# Fitting a nanobody to a helical face of LsrG

The nanobody covered a helical surface of the autoinducer 2-degrading protein LsrG from Thalassoglobus, where exposed hydrophobic side chains lay among charged and polar ones.

Target sequence: MFIVTVNFKAKPDKIEEFREAILFQAKSSRDNEAGCQQFDVVISQDDPSRFFVYEIYDDAAAFEVHKNSPHSAITGERVPDLIEERDLQIWTKIDG

Starting nanobody sequence: QVKLEESGGGLVQAGGSLRLSCAASGSSISSYIVGWFRQAPGKEREFVADISSSGIFIYYADSVKGRFTIYRDNYKNTVYLQMNSLKPEDTAVYYCNALDLYTLEKYWGQGTQVTVSS

Predicted structure:
């Protein structure tokens, strides 16, 4: 399994627009990508501007399909203007 | 709690048009991402179109892009799917669904039948 995590910090005045964008992306990936096994969006209990995204793909090729999809392009044009921080990491599942 | 009711399905000849409605009751649809899916007999349910709560983000399946238009009227508490240039392969039961941006609850309608004759 190919695991992706992303930490976002939304701009304080853009939290609601970012929430709309990231949840639209999550729904689109779950609905339209056969290789997307899981796409979870969670928010910090302490800081409403902090979002964590947990994504599971079949393999690296499935993640490439995600990155190149038209629905990812639609949200991806807006997201850079909505956030202060983005930290993407890639993981391999070793147990579970 | 929102309830979704689809309407506007029916029998139409190939090349024709229909407009489906997904009417919400019980609460406002303004905080929802709304989509359309369809299911033909013996096939898995497939995505047709999504529209975000503000209408800023819209996505169509390749098979319907250019022929179908999704739009929302929050005043009428309704999301529409305008279907033009219909083909026999568009024959299916059409379902709307909604995802609340804040509660994250998901809702499905009952479906409306669309039949496109050749």
């Amino acid at each position: 399994m190919f695991i992706v995590t992303v930490n976002f910090k939304a701009k304080p005045d853009k939290i609601e627009e970012f929430r709309e964008a990231i949840l639209f992306q999550a729904k689109s990936s779950r609905d339209n990508e056969a290789g997307c096994q899981q796409f979870d969006v969670v928010i910090s209990q302490d800081d409403p501007s902090r979002f964590f995204v947990y994504e599971i793909y079949d393999d690296a090729a499935a993640f490439e399909v995600h990155k190149n999809s038209p629905h990812s392009a639609i949200t991806g044009e807006r997201v850079p203007d909505l956030i202060e921080e983005r930290d993407l990491q890639i993981w391999t599942k070793i147990d579970g | 709690q929102v309830k979704l009711e689809e309407s506007g399905g029916g029998l139409v000849q190939a090349g024709g048009s229909l407009r489906l409605s997904c009417a919400a009751s019980g609460s406002s649809i303004s905080s929802y991402i709304v989509g359309w899916f369809r299911q033909a007999p013996g096939k898995e349910r497939e995505f047709v179109a999504d529209i975000s709560s503000s209408g800023i983000f819209i996505y169509y399946a390749d098979s319907v892009k250019g022929r179908f238009t999704i739009y929302r009227d929050n005043y009428k508490n309704t999301v529409y799917l305008q279907m033009n240039s219909l083909k026999p392969e568009d024959t299916a039961v059409y379902y709307c669904n909604a995802l609340d941006l804040y509660t994250l609850e998901k809702y499905w309608g009952q479906g409306t039948q669309v039949t496109v004759s050749s």

All structures and outcomes here are computed predictions, untested by experiment. Numbering is sequential along each chain and follows no antibody scheme. Each step made changes to the parent, the best nanobody design up to that point.

## Step 1: D50I/K106Q

Predicted affinity after D50I/K106Q stood above that of the starting design. In CDR2, D50 had formed a salt bridge with target K27 but lay near the like-charged target D31. Isoleucine gave up the bridge while still packing against target F24 and K27. In CDR3, K106 had been close to target R30, whereas glutamine hydrogen-bonded to target K27. Relief of either repulsion may have helped, and this variant became the parent.

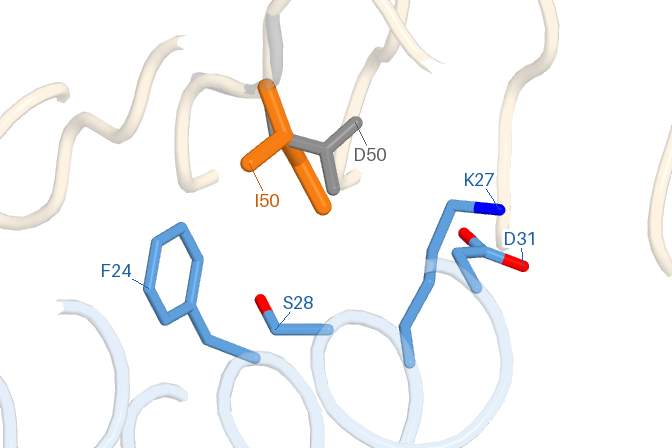
D50I is shown with the old side chain gray, the new one orange, and target F24, K27, S28 and D31 blue. These views use one predicted model apiece and draw its polar contacts as dashes; only those that persist from model to model count as bonds in the text.

## Step 2: I33L/S54Y

Carrying I33L/S54Y, the binder formed a far weaker predicted interaction than the parent. I33 in CDR1 had rested against target L23, F24 and K27, and S54 in CDR2 had hydrogen-bonded to target E20. The variant could not be placed reliably, perhaps because altered branching or a bulky ring spoiled the fit.

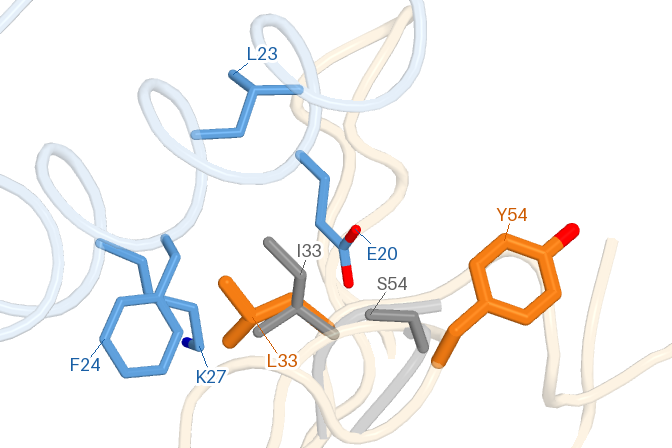
I33L/S54Y is overlaid on the parent's pose beside target E20, L23, F24 and K27.

## Step 3: I51V/L104F

Modelling of I51V/L104F against the target placed it far below the parent. I51 in CDR2 had only grazed target F24, while L104 in CDR3 had leaned on target L23. No dependable binding geometry emerged, and these modest contacts did not explain so large a loss.

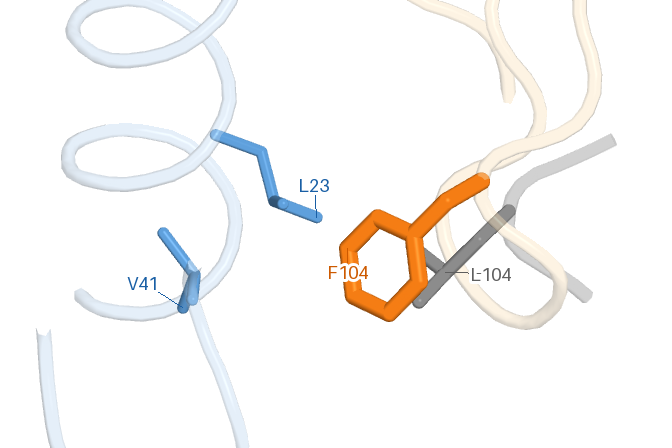
L104F is overlaid on the parent's pose near target L23 and V41.

## Step 4: Y32F/I50N

In the prediction, Y32F/I50N appeared to boost binding greatly. N50 kept the contact with target F24 and hydrogen-bonded to target K27, S28 and D31. Binder F47 gained contact with target D31, and binder Y59 with target F24 and S28, although Q106 lost its hydrogen bond.

A neutral amide can donate and accept hydrogen bonds, which probably suited this patch of mixed charge. Position 32 in CDR1 made no lasting target contact before or after, but its contribution was not separated. Both changes passed into the new parent.

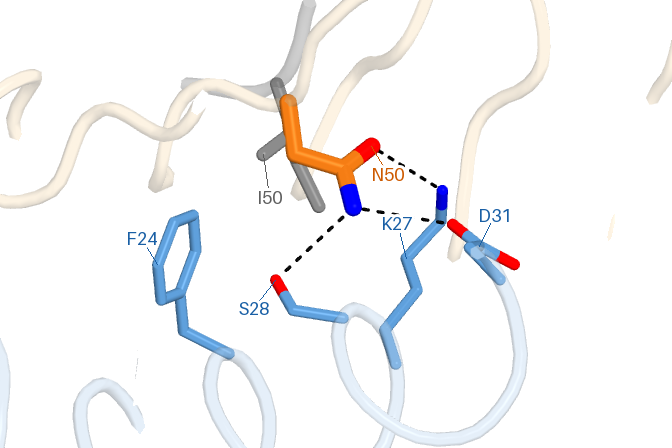
I50N is shown among target F24, K27, S28 and D31.

## Step 5: G55R/L101Q

Engineered into the parent, G55R/L101Q sharply loosened predicted binding. G55 in CDR2 had brushed target E20. L101 in CDR3 had packed against target E20 and L23, with a backbone hydrogen bond to target R19. The variant's placement was uncertain; losing either glycine's flexibility or leucine's nonpolar surface may have been costly.

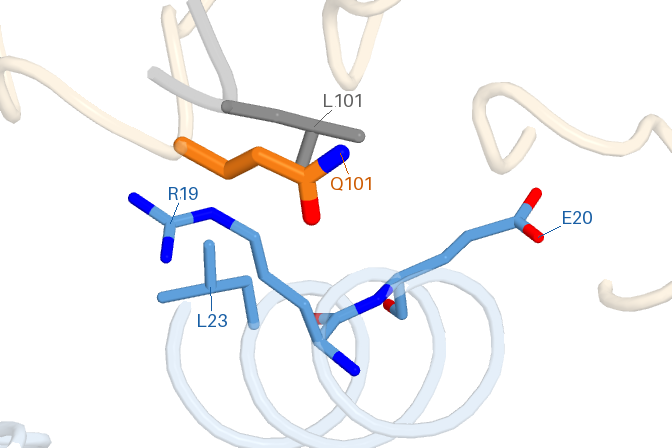
L101Q is overlaid on the parent's pose beside target R19, E20 and L23.

## Step 6: F57V/L101F

For the F57V/L101F variant, modelled binding deteriorated greatly. F57 in CDR2 had spanned target E20, A21, F24, I74, T75 and R78. The nanobody now adopted a different pose, with V57 against target V65 and N68, and F101 against target F63, K67 and L88. The move suggested that the pair no longer fitted the original site.

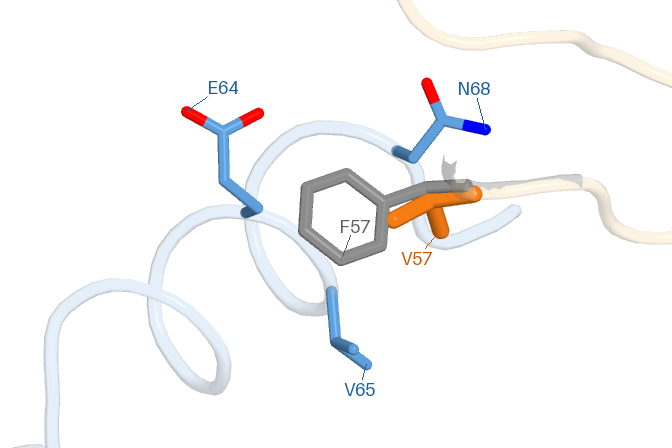
F57V is shown near target E64, V65 and N68, with the parent overlaid on the new pose.

## Step 7: Y59E/L101Y

Computed affinity after Y59E/L101Y stood far below the parent's. Y59 in CDR2 had touched target F24, S28, P70 and H71 and hydrogen-bonded to target N32. No clear pose was found. Glutamate may have been a poor substitute for that broad ring, or tyrosine too large for the space L101 had filled.

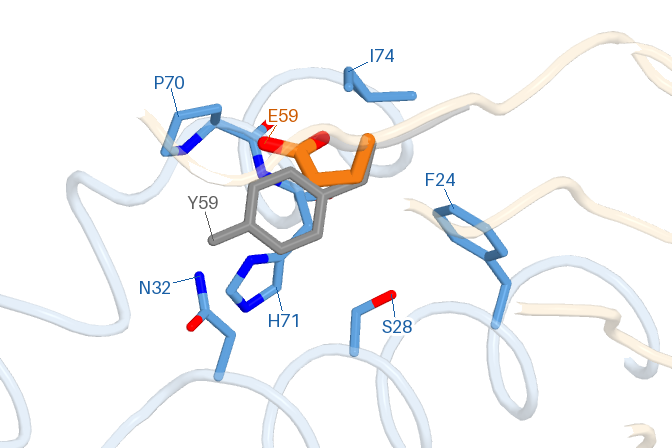
Y59E is overlaid on the parent's pose among target F24, S28, N32, P70 and H71.

## Step 8: S54Y/Y59V

With S54Y/Y59V, the binder formed a much weaker modelled interaction than the parent. Its orientation was unresolved. Valine probably lacked the reach of Y59, while tyrosine at 54 may have crowded target E20.

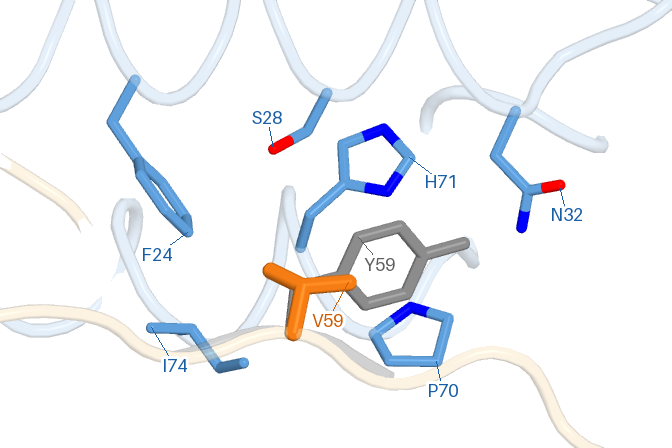
Y59V is overlaid on the parent's pose among target F24, N32, P70, H71 and I74.

## Step 9: I56W/F57L

Prediction placed I56W/F57L far below the parent. I56 in CDR2 had made no consistent target contact, unlike its well-packed neighbour F57. No trustworthy complex formed in the model, possibly because of tryptophan's bulk or the missing ring at 57.

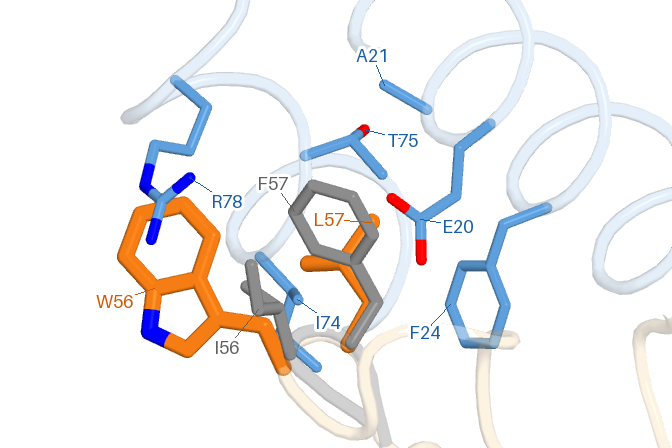
I56W/F57L is overlaid on the parent's pose near target A21, F24, I74 and R78.

## Step 10: G55D/L99G

In the model, G55D/L99G appeared to compromise binding severely. L99 in CDR3 had lain against target K27, and glycine left no side chain to do so. Aspartate at 55 might also have repelled target E20, although the variant's contacts could not be established.

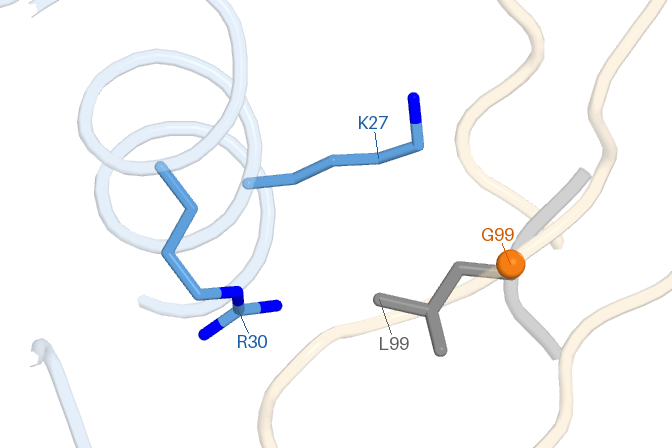
L99G is overlaid on the parent's pose beside target K27 and R30.

## Step 11: F57V/L99Q

Introduced into the parent, F57V/L99Q greatly loosened computed binding. The changes removed the ring beside target F24 and put a polar group in place of the leucine beside target K27. No settled pose resulted, plausibly for want of nonpolar packing.

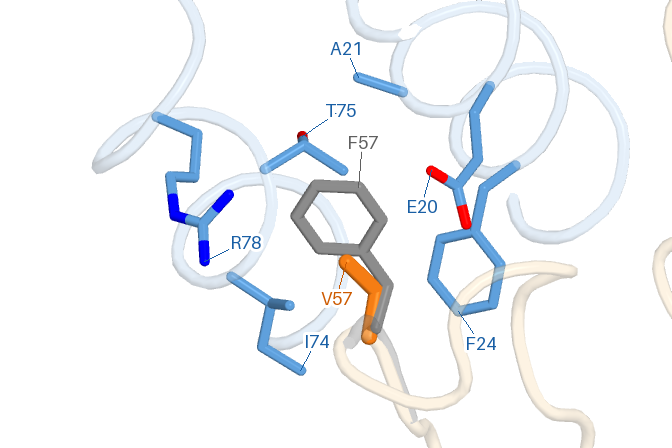
F57V is overlaid on the parent's pose among target A21, F24, I74 and R78.

## Step 12: S54E/L99E

For S54E/L99E, binding was predicted to deteriorate steeply. Glutamate at 99 could in principle have paired with target K27 or R30, but no reliable structure supported this. At 54, it replaced a hydrogen-bond partner of target E20 with a potentially repulsive charge.

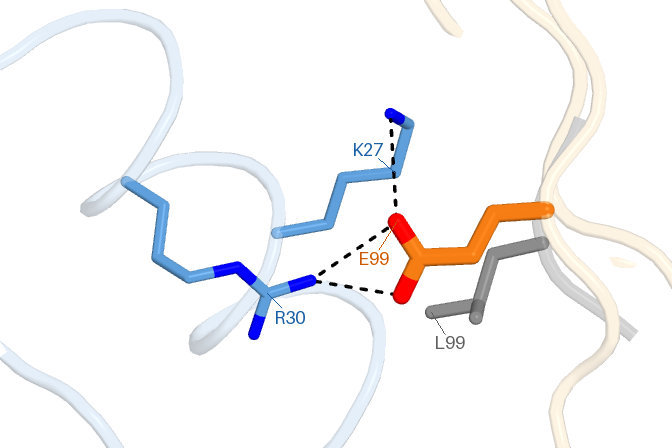
L99E is shown with target K27 and R30.

## Step 13: S53H/I58F

Expected affinity after S53H/I58F fell far below that of the parent. In CDR2, S53 had hydrogen-bonded to target E20, and I58 had only skimmed target F24 and I74. Either larger side chain might have distorted the loop, but the pose was too uncertain to tell.

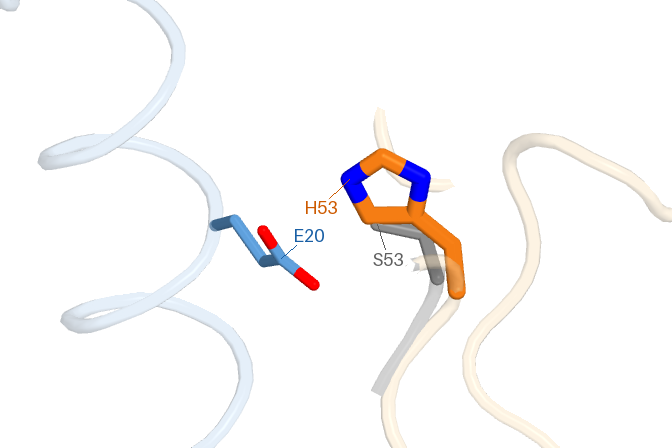
S53H is shown with target E20.

## Step 14: F57S/Y102R

Carrying F57S/Y102R, the binder was predicted to interact far more weakly than the parent. Y102 in CDR3 had hydrogen-bonded to target E16 and packed against target E16 and R19. Removing aromatic rings from two loops may explain why the model found no convincing placement.

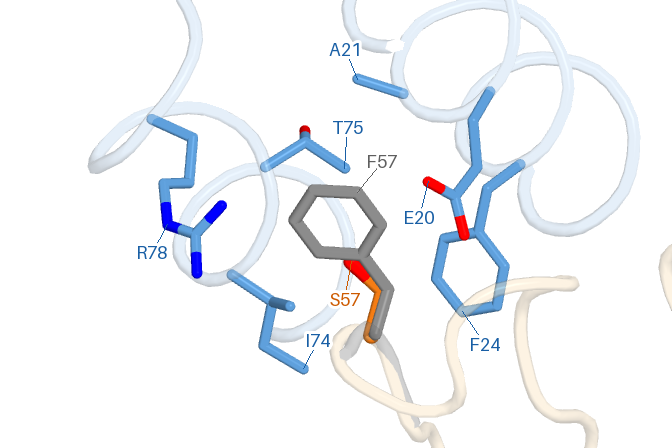
F57S is overlaid on the parent's pose among target E20, F24, I74 and R78.

## Step 15: N50H/S54N

Modelling put N50H/S54N far below the parent. Both new residues were capable of hydrogen bonding, yet no definite pose emerged. Size and geometry, as well as polarity, probably mattered at one or both positions.

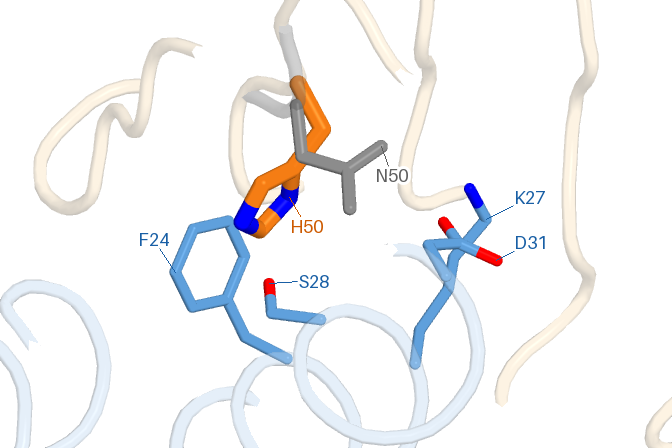
N50H is overlaid on the parent's pose beside target F24, K27, S28 and D31.

## Step 16: S52Y/L101Q

As computed, S52Y/L101Q appeared to weaken binding drastically. S52 in CDR2 had nestled against target E20 and F24, hydrogen-bonding to the former. The new contacts were undetermined. Tyrosine may have lacked room, although L101Q had also been part of an earlier large loss.

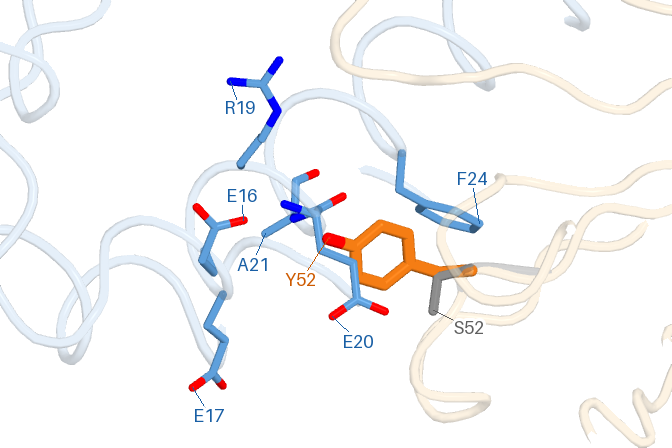
S52Y is overlaid on the parent's pose near target E17, E20, A21 and F24.

## Step 17: N50D/F57L

Built into the parent, N50D/F57L loosened predicted binding substantially. Aspartate restored the salt bridge to target K27, but gave up the hydrogen bonds to target S28 and D31 and brought like charge beside the latter. L57 still reached target A21, F24 and R78, but no longer E20, I74 or T75. Binder F47 and Y59 also lost their respective contacts with target D31 and S28. Repulsion and thinner packing probably outweighed the salt bridge.

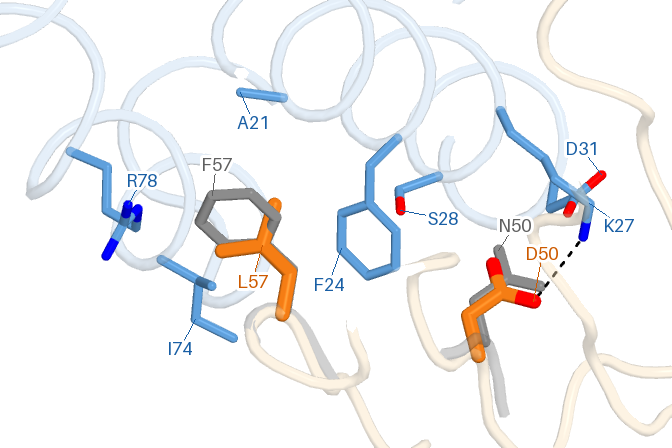
N50D/F57L is shown with target A21, F24, K27, S28, D31 and R78.

## Step 18: S53P/F57Y

For the S53P/F57Y variant, predicted binding improved. P53 rested against target E20 without serine's hydrogen bonds, and Y57 retained all the packing partners of F57. Binder L104 lost contact with target L23. These contacts did not explain the gain, though proline may have stiffened CDR2 in a suitable shape. This variant replaced the step 4 design as the parent.

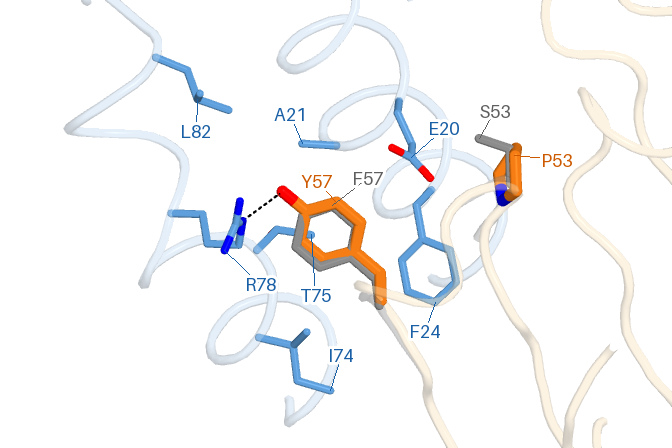
S53P/F57Y is shown with target E20, A21, F24, I74, T75 and R78.

## Step 19: L101M/Y102R

Predicted affinity after L101M/Y102R stood below that of the parent. Methionine preserved the contacts of L101, but R102 lost tyrosine's hold on target E16 and only grazed target R19, whose like charge may have disfavored it. Elsewhere, binder N50 lost its hydrogen bonds to target K27 and D31, and binder F47 its contact with D31, while binder Y59 gained contact with target I74.

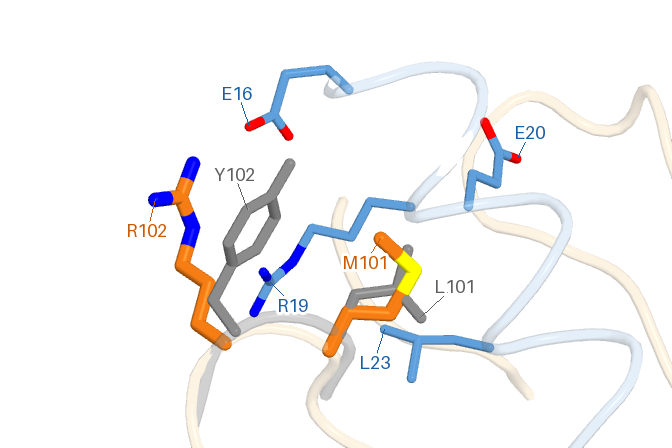
L101M/Y102R is shown with target E16, R19, E20 and L23.

## The resulting design: Y32F/D50N/S53P/F57Y/K106Q

The best design came from step 18, and its predicted binding far exceeded that of the start. It combined K106Q from step 1, F32 and N50 from step 4, and S53P/F57Y.

Final sequence: QVKLEESGGGLVQAGGSLRLSCAASGSSISSFIVGWFRQAPGKEREFVANISPSGIYIYYADSVKGRFTIYRDNYKNTVYLQMNSLKPEDTAVYYCNALDLYTLEQYWGQGTQVTVSS

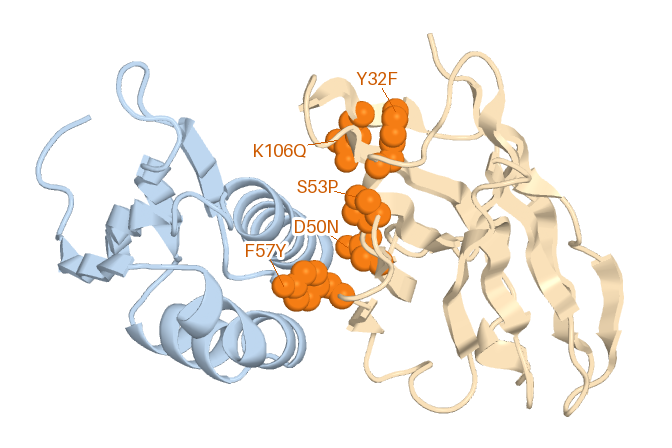
The whole final complex is shown with the target pale blue, the binder pale orange, and side chains that differ from the start as orange spheres.

## What the predictions favored

Because changes came in pairs, preferences at single positions remained inferences. CDR2 carried much of the interface. There the predictions favored neutral asparagine at 50, facing target K27, S28 and D31, and compact residues around target E20: serine at 52 and 54, and proline or serine at 53. They also favored aromatic rings at 57 and 59, spanning from target F24 to the helix bearing H71 and I74.

Around this core, the favored designs kept aliphatic I33, L99 and L101 against the target surface near L23 and K27, Y102 against target E16 and R19, and framework F37 and F47 beside target D31 and N32.

The predictions argued against acidic side chains near target E20 or D31, added bulk at binder positions 52 to 55, polar replacements for the CDR3 leucines at 99 and 101, and loss of the aromatic ring at 57, 59 or 102.